The target is a GIY-YIG domain-containing protein from Pseudomonadota.

Target sequence: MPADRTWWLYLIECRGGGIYTGIALDVEKRYQQHVTGKGARYTRMNPPVRLLARRAYPDHRSAAQAERQIKQLAPLEKRQLAIALHNHG

Starting nanobody, numbered sequentially along the chain: EVQLVESGGGLVQPGGSLRLSCAASGFTLRIFTMSWVRQAPGKGLEWIGRIDVGGNTDYNPSLKSLVTISRDNSKNTLYLQMNSLRAEDTATYYCARSFSPNPEPDYWGQGTTVTVSS

Co-folded model of the target and the binder:
């Protein structure tokens, strides 16, 4: 369906070592919202250091499923996922 | 280097049980969706089931009562337990890796062959 828009899962490295997991249609815009304190309570309390990785999904439902599963991961596991996404192996 | 190596196949009598292993290297198995798929001689691929990041399993309804998928994260190994084996379970068995939640694998193992014969 050409009407479906690409949704992105993204990982943000935050101060204190935590990794924030989110989804958005426009990752760069959403990241700037987090940087300026307009994103989420977690990223206001633990300011963003950098955007670690992102992955495209064909629709909101699949991105949301990915978000729920990846939020279960420990910070080190999320970093390993980011490495795998960069390698695209 | 990402690798998946299946083992544990062989000859087994009808009614028997067998546990297959899939050893993963070059990545942490726990952070991906892992699947088992089989191909009987002269047939197409048949999906067996999967285990997701959270450890939840989902199975082909026609095989659900005969198979169990599990993993041991400390050994970075995926397992397939098969029970009450029949001749039609003769196949090459593959494990596969996918980014969650989509089932499209980006890596496959070379397979291990199970022959069920009296």
């Amino acid at each position: 369906m050409p009407a479906d828009r690409t949704w992105w899962l993204y990982l943000i490295e935050c101060r204190g070592g935590g990794i924030y997991t989110g989804i958005a249609l426009d990752v760069e815009k959403r990241y700037q919202q987090h940087v300026t304190g307009k994103g989420a309570r977690y990223t206001r309390m633990n300011p963003p250091v950098r955007l670690l990785a992102r992955r495209a999904y064909p629709d909101h439902r699949s991105a949301a499923q990915a978000e729920r599963q990846i939020k279960q991961l420990a910070p080190l596991e999320k970093r390993q996922l980011a490495i795998a996404l960069h390698n695209h192996g | 280097e990402v690798q998946l190596v299946e083992s544990g196949g062989g000859l087994v009598q009808p009614g028997g049980s067998l546990r297959l292993s899939c050893a993963a290297s070059g990545f942490t198995l726990r952070i991906f969706t892992m699947s088992w798929v089989r191909q009987a001689p002269g047939k197409g691929l048949e999906w067996i089931g999967r285990i997701d990041v959270g450890g939840n399993t989902d199975y082909n309804p026609s095989l659900k009562s005969l198979v169990t998928i599990s993993r041991d994260n400390s050994k970075n190994t995926l397992y397939l337990q098969m029970n009450s084996l029949r001749a039609e379970d003769t196949a090459t068995y593959y494990c596969a890796r996918s980014f969650s939640p989509n089932p499209e694998p980006d890596y496959w193992g070379q397979g291990t062959t199970v022959t069920v014969s009296s």

All structures and outcomes here are computational predictions, judged at the binding interface, and none is measured.

What does the replacement Y107N do in the binder's CDR3 loop?

In the starting design, which is the first baseline for comparison, Y107 has no consistent contact with the target. The candidate is predicted to bind far worse, and it cannot be placed reliably on the target. No lost contact explains this, though the tyrosine may help hold CDR3 in shape. The binder keeps Y107.

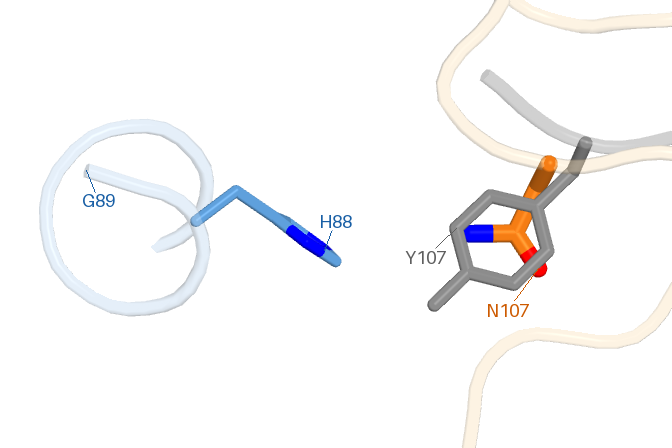
Y107N is shown near target H88 and G89, with the old side chain in gray, the new one in orange and target residues in blue. Each close-up shows one of several predicted models, with close polar atoms joined by dashes; a bond that most other predictions lack is treated as absent in the text.

How does the binder respond to F99L?

F99, also in CDR3, rests against the target's strand residue R55 and helix residues L81, A84 and L85. Leucine is predicted to impair binding severely and is not kept. With no dependable pose, its contacts are unknown. Leucine is still hydrophobic, so the likely shortfall is in size and shape: a broad aromatic ring can span a patch that a smaller, branched side chain cannot.

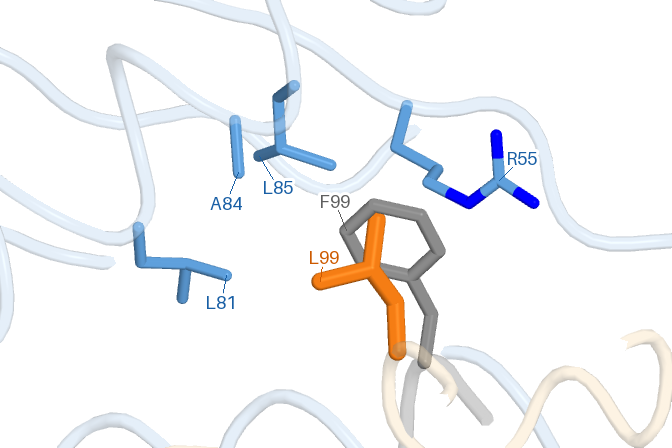
F99L is shown with target R55, L81, A84 and L85.

What happens when Y107E puts a negative charge in CDR3?

This candidate again removes the binder tyrosine that has no regular partner on the target. Predicted affinity is lower, though the drop is smaller than with asparagine, and the baseline stands. The binder's placement is again uncertain. That neither polar residue substitutes for Y107 suggests an indirect, structural role for its ring.

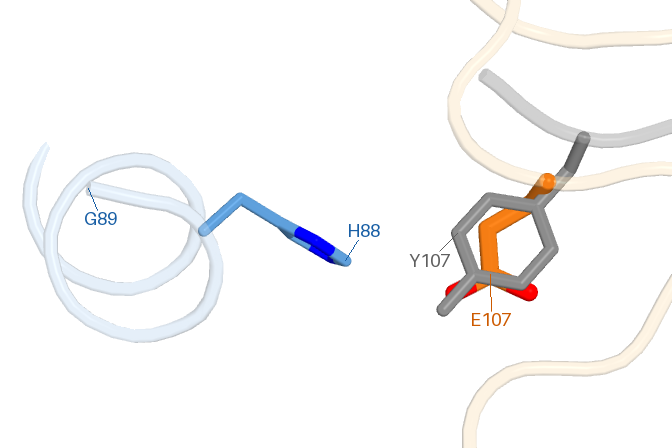
Y107E appears beside target H88 and G89.

What is the effect of P101V?

The binder's P101 lies in CDR3, against target Y57 on a strand and S62, Q65 and A66 on a helix. The modelled interface deteriorates sharply, so valine is set aside. No convincing arrangement of the complex emerges. Valine branches right next to the backbone, and it may crowd a spot where the loop runs close to the target.

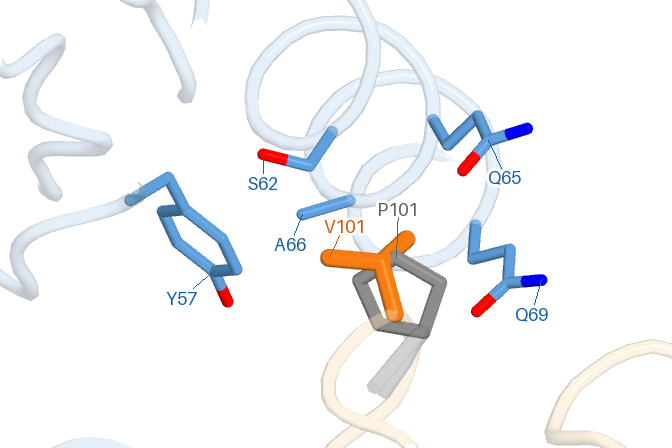
P101V is superimposed on the baseline pose, with target Y57, S62, Q65, A66 and Q69.

How does I31N, in CDR1, affect the design?

The binder's I31 nestles among target L73, E77, Q80 and L81. The predicted effect is strongly negative, and isoleucine stays. The candidate has no well-defined position on the target. Asparagine is similar in size but polar, and pressing its amide against leucines would probably cost it hydrogen bonds to water while giving up hydrophobic contact.

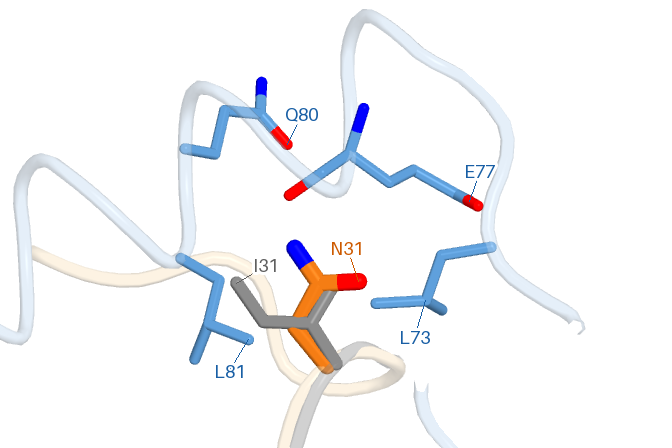
I31N is overlaid on the baseline pose, with target L73, E77, Q80 and L81.

And what about an aromatic ring there, with I31Y?

Tyrosine replaces the same isoleucine that meets target L73, E77, Q80 and L81. This candidate is predicted to bind much worse and is dropped. Its pose is too uncertain to show where the ring goes. Tyrosine offers plenty of nonpolar surface, so its length and flat shape may simply be a poor fit for the site.

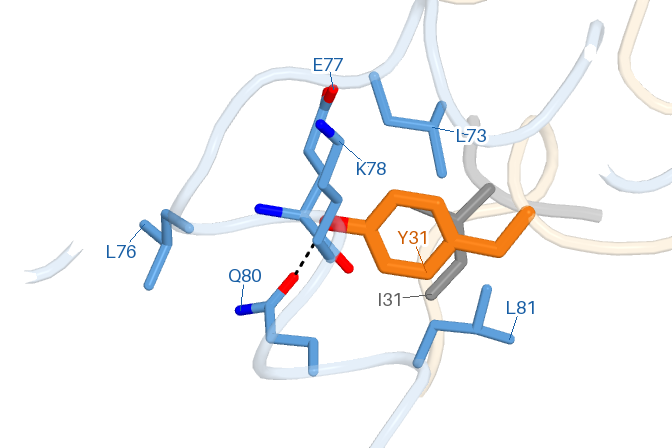
I31Y is shown among target L73, L76, E77, K78, Q80 and L81.

What does V53K change in CDR2?

The binder's V53 sits against target Q69 and L73. With lysine, predicted affinity is far lower, and the baseline is unchanged. No reliable complex is available to inspect. A plausible reading is that a long, charged side chain cannot reproduce the compact nonpolar contact that valine makes with the target's leucine.

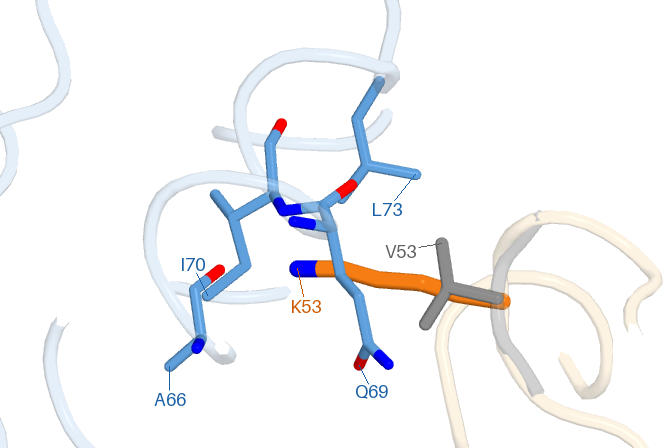
V53K is superimposed on the baseline pose, with target A66, Q69, I70 and L73.

What follows from exchanging one small polar residue for another in T28N?

T28, in the binder's CDR1, forms a hydrogen bond with target Q80. The replacement is predicted to improve binding, and T28N joins the baseline. N28 keeps the bond to Q80. Elsewhere, binder D52 now lies against target Q69 and hydrogen-bonds to it, while binder R30 loses its close packing with target E77 but retains the salt bridge. Asparagine's different reach may let the binder settle in a way that brings CDR2 closer.

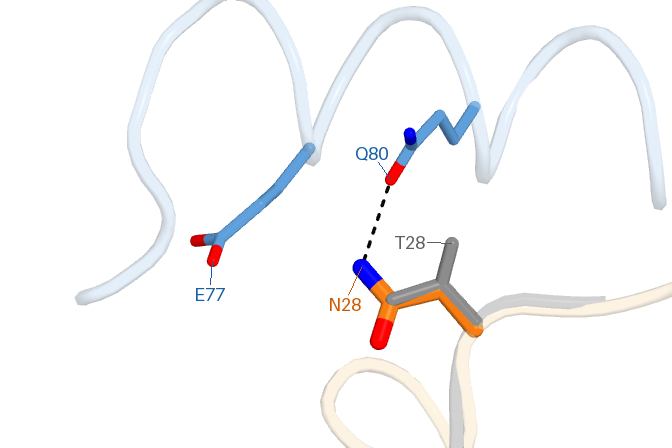
T28N is shown with target E77 and Q80.

How does the new baseline respond to I31T?

The binder's I31 fits against target L73, E77, Q80 and L81, and threonine shares its branching near the backbone. The modelled interface deteriorates greatly, so I31 is retained. The candidate finds no trustworthy pose. Taken with the asparagine and tyrosine results, this suggests that the site needs both isoleucine's hydrophobic character and something close to its size.

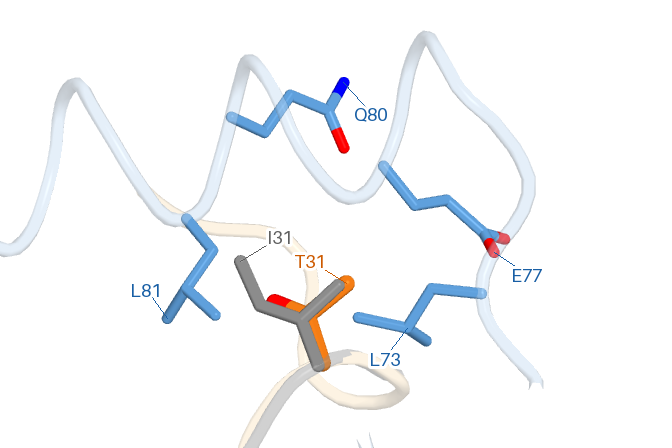
I31T is overlaid on the baseline pose, with target L73, E77, Q80 and L81.

What comes of adding a side chain to CDR2 with G54V?

The binder's G54 only grazes target Q72. Predicted affinity is about the same with valine, and the baseline keeps glycine. V54 does make closer contact, lying against target Q69 and Q72. A nonpolar group may gain little from these polar glutamines, or the gain may be offset by strain in the loop. More contact does not automatically make a better design.

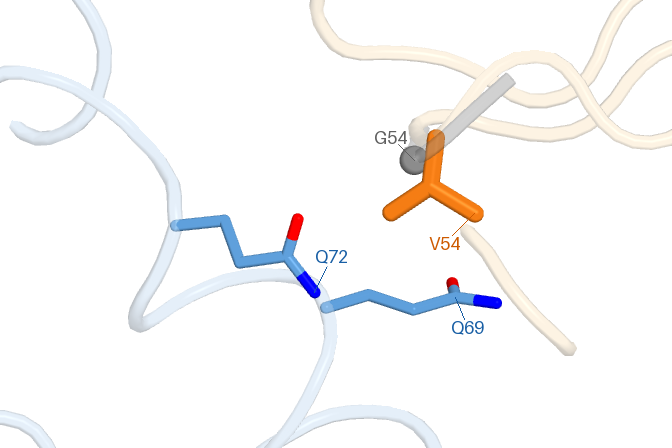
G54V appears with target Q69 and Q72.

How does D106Y fare?

D106, in the binder's CDR3, lies against H88 near the end of the target chain. Tyrosine is predicted to impair binding greatly and is not adopted. The binder can no longer be positioned with confidence. The replacement removes a carboxylate as well as adding bulk, and that acidic group may matter either for pairing with the histidine or for organizing the loop.

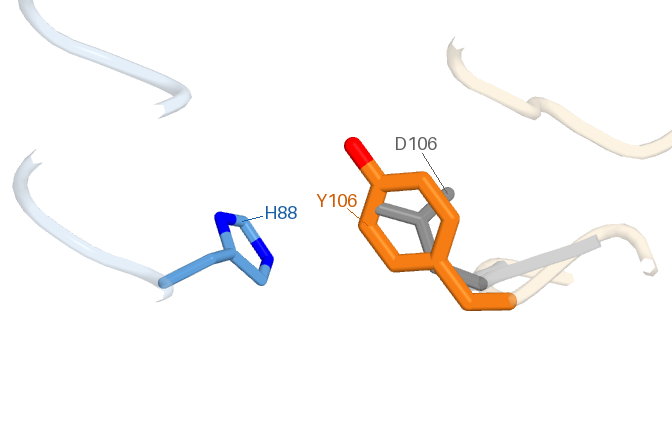
D106Y is shown beside target H88.

What happens when P101G removes the proline ring?

The binder's P101 contacts target Y57, S62, Q65 and A66. This candidate is predicted to bind better, and P101G is carried forward. G101 only brushes those residues, but neighbouring binder S100 now presses against target A66 and Q69. The hydrogen bond from binder D52 to target Q69 is lost. Glycine's small size and backbone freedom probably let the loop seat more comfortably, which would also fit the poor result with valine.

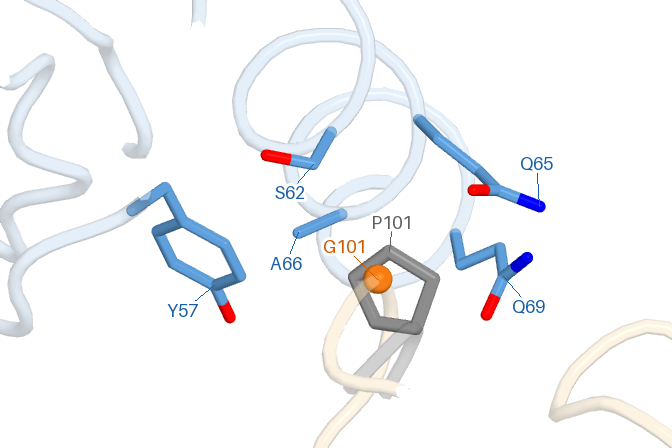
P101G is shown with target Y57, S62, Q65, A66 and Q69.

What does N102I do at the next position along CDR3?

The binder's N102 makes only glancing contact with target R55 and Y57. The modelled interface improves, and N102I becomes part of the baseline. I102 rests against target Y57, and the hydrogen bond between binder D52 and target Q69 returns. The likely benefit is that a loosely engaged side chain gives way to one with a definite partner on the target's strand, here an aromatic residue suited to nonpolar contact.

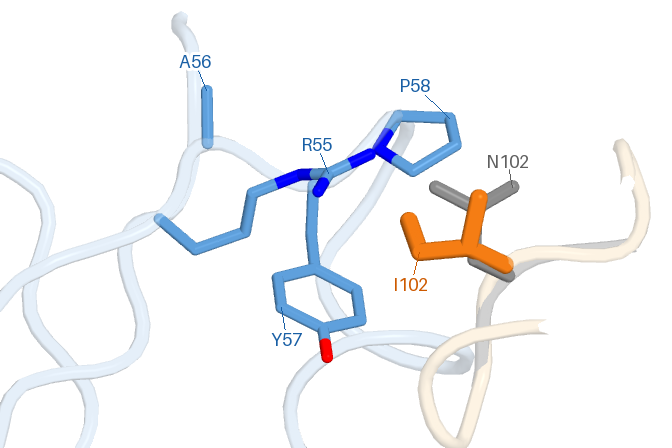
N102I appears alongside target R55, A56, Y57 and P58.

What is the result of the replacement D106S?

Serine takes the place of the binder aspartate that touches target H88. The predicted effect is strongly negative, and D106 stays. The complex is too poorly defined to assign new contacts. Since a small residue fares badly just as tyrosine does, crowding alone is an unlikely explanation, and loss of the carboxylate is a better common cause.

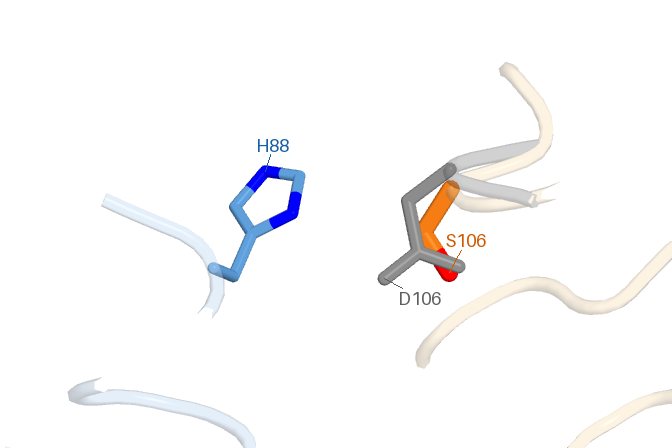
D106S is superimposed on the baseline pose, with target H88.

How does R30Y affect the CDR1 side of the interface?

The binder's R30 forms a salt bridge with target E77. The candidate is predicted to bind worse, so arginine is retained. Y30 makes only faint contact with E77. A neutral ring cannot supply arginine's attraction to the glutamate, and it appears to find no packing that would make up the difference.

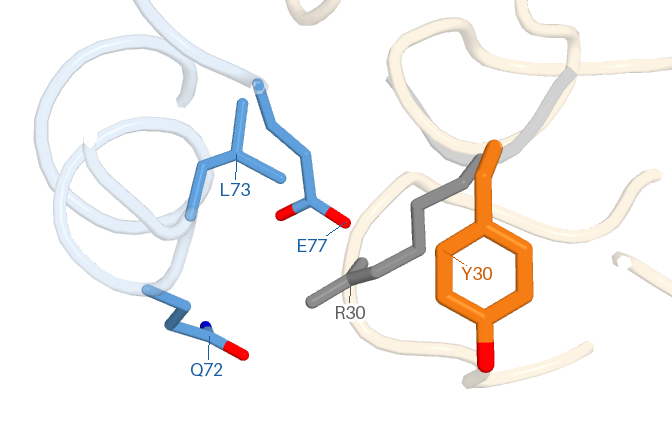
R30Y is shown with target Q72, L73 and E77.

What if F32M exchanges a ring for a flexible chain?

F32, in the binder's CDR1, leans on target A84. The predicted effect is roughly neutral, and the baseline keeps phenylalanine. M32 has no persistent contact with the target, while binder R30 gains a hydrogen bond to the backbone of target Q72 and closer packing with target E77. Those gains may balance the loss, or the contact with A84 may contribute little in the first place.

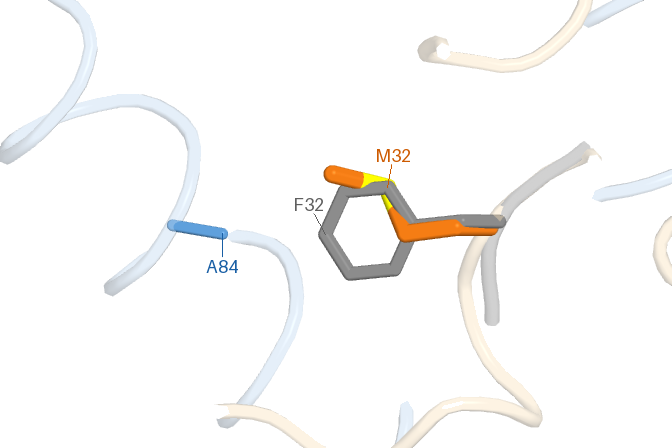
F32M appears next to target A84.

And how does F32I compare?

Isoleucine replaces the same binder ring that meets target A84. Predicted affinity is far lower than the baseline's, and F32 remains. No credible pose is found. Because methionine gives up the A84 contact without a similar penalty, that contact does not explain the result. Isoleucine's branching near the backbone may disturb the shape of CDR1 in a way that phenylalanine and methionine avoid.

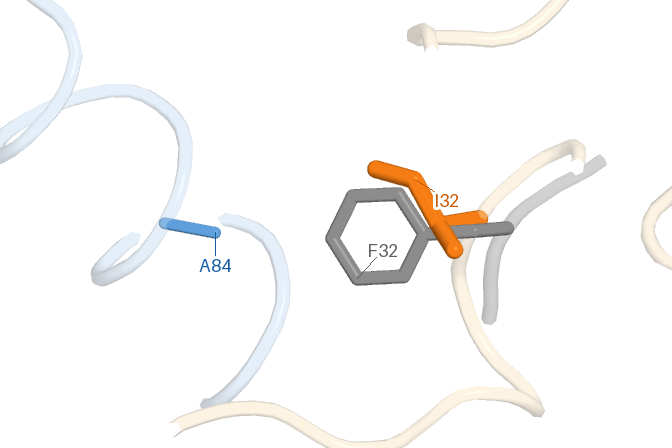
F32I is shown with target A84.

What does threonine do in D106T?

This candidate again alters the binder aspartate that lies against target H88. It is predicted to bind much worse and is not taken up. Its placement on the target is unresolved. Tyrosine, serine and threonine all offer a hydroxyl but no negative charge, which points to aspartate's charge or particular geometry as the important feature.

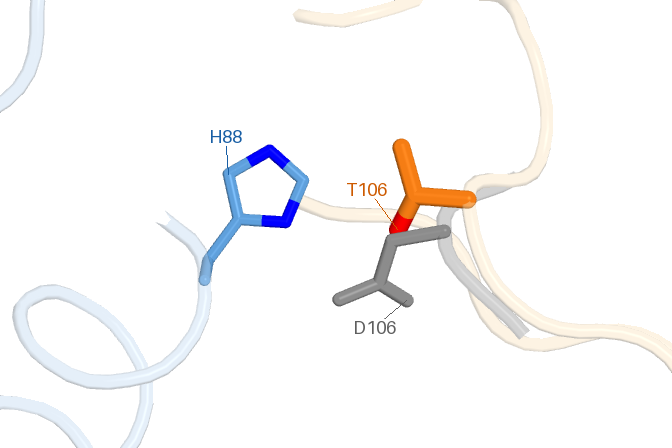
D106T is overlaid on the baseline pose, with target H88.

What happens when I102D swaps a hydrophobic side chain for an acidic one?

The binder's I102 lies against target Y57. Predicted affinity is essentially unchanged, and isoleucine stays in the baseline. D102 forms a salt bridge with target R55 instead. Binder R30 also gains a hydrogen bond to the backbone of target Q72, while binder D52 loses its bond to target Q69. The target's strand seems to offer alternatives of similar value, nonpolar contact with Y57 or charge pairing with R55.

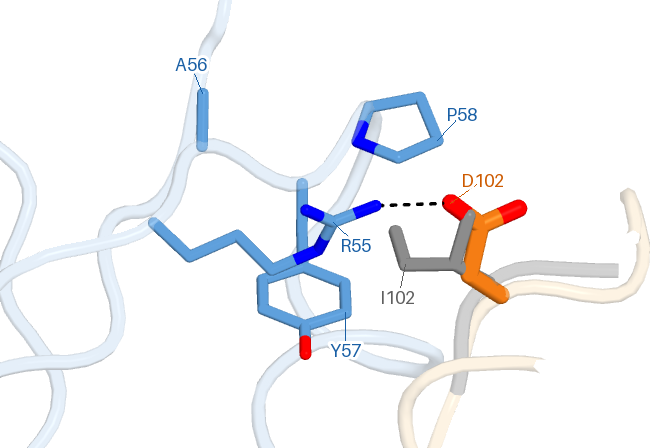
I102D is shown with target R55, A56, Y57 and P58.

Which design ranks highest overall?

The best candidate carries T28N, P101G and N102I. It is predicted to bind far better than the starting design, and its interface is modelled with confidence.

Its sequence is: EVQLVESGGGLVQPGGSLRLSCAASGFNLRIFTMSWVRQAPGKGLEWIGRIDVGGNTDYNPSLKSLVTISRDNSKNTLYLQMNSLRAEDTATYYCARSFSGIPEPDYWGQGTTVTVSS

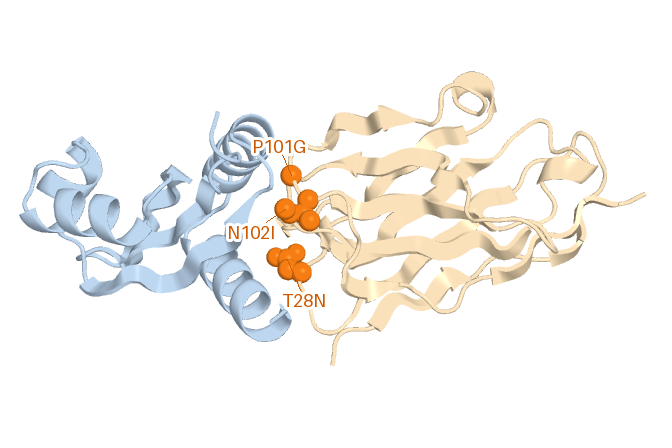
The whole final complex is shown with the target in pale blue, the binder in pale orange and the side chains that differ from the start as orange spheres.

What does this target want from a binder?

The predictions favor well-fitted hydrophobic residues at the heart of the interface. These are the binder's aromatic F99 against target R55, L81, A84, L85 and H88, its I31 among target L73, E77, Q80 and L81, and its compact V53 against target Q69 and L73. Around them, the favored polar pairings are binder N28 with target Q80, a positive R30 with target E77, and an aspartate at binder position 106 beside target H88. Binder D52 and S100 hydrogen-bond to target Q69, and S100 makes a backbone hydrogen bond with target Y57, though neither binder position is tested by replacement.

In CDR3, the predictions favor glycine at 101, followed by a residue at 102 that engages the target's strand, with isoleucine and aspartate about equal. They also favor keeping binder Y107 despite its lack of a steady contact. There is some latitude at binder position 54, for glycine or valine, and at 32, for phenylalanine or methionine.

The modelled results argue against polar or oversized residues at binder position 31, leucine at 99, lysine at 53, and giving up the charge at 30 or 106. They also warn against isoleucine at 32 and valine at 101, where branching close to the backbone seems to fit poorly.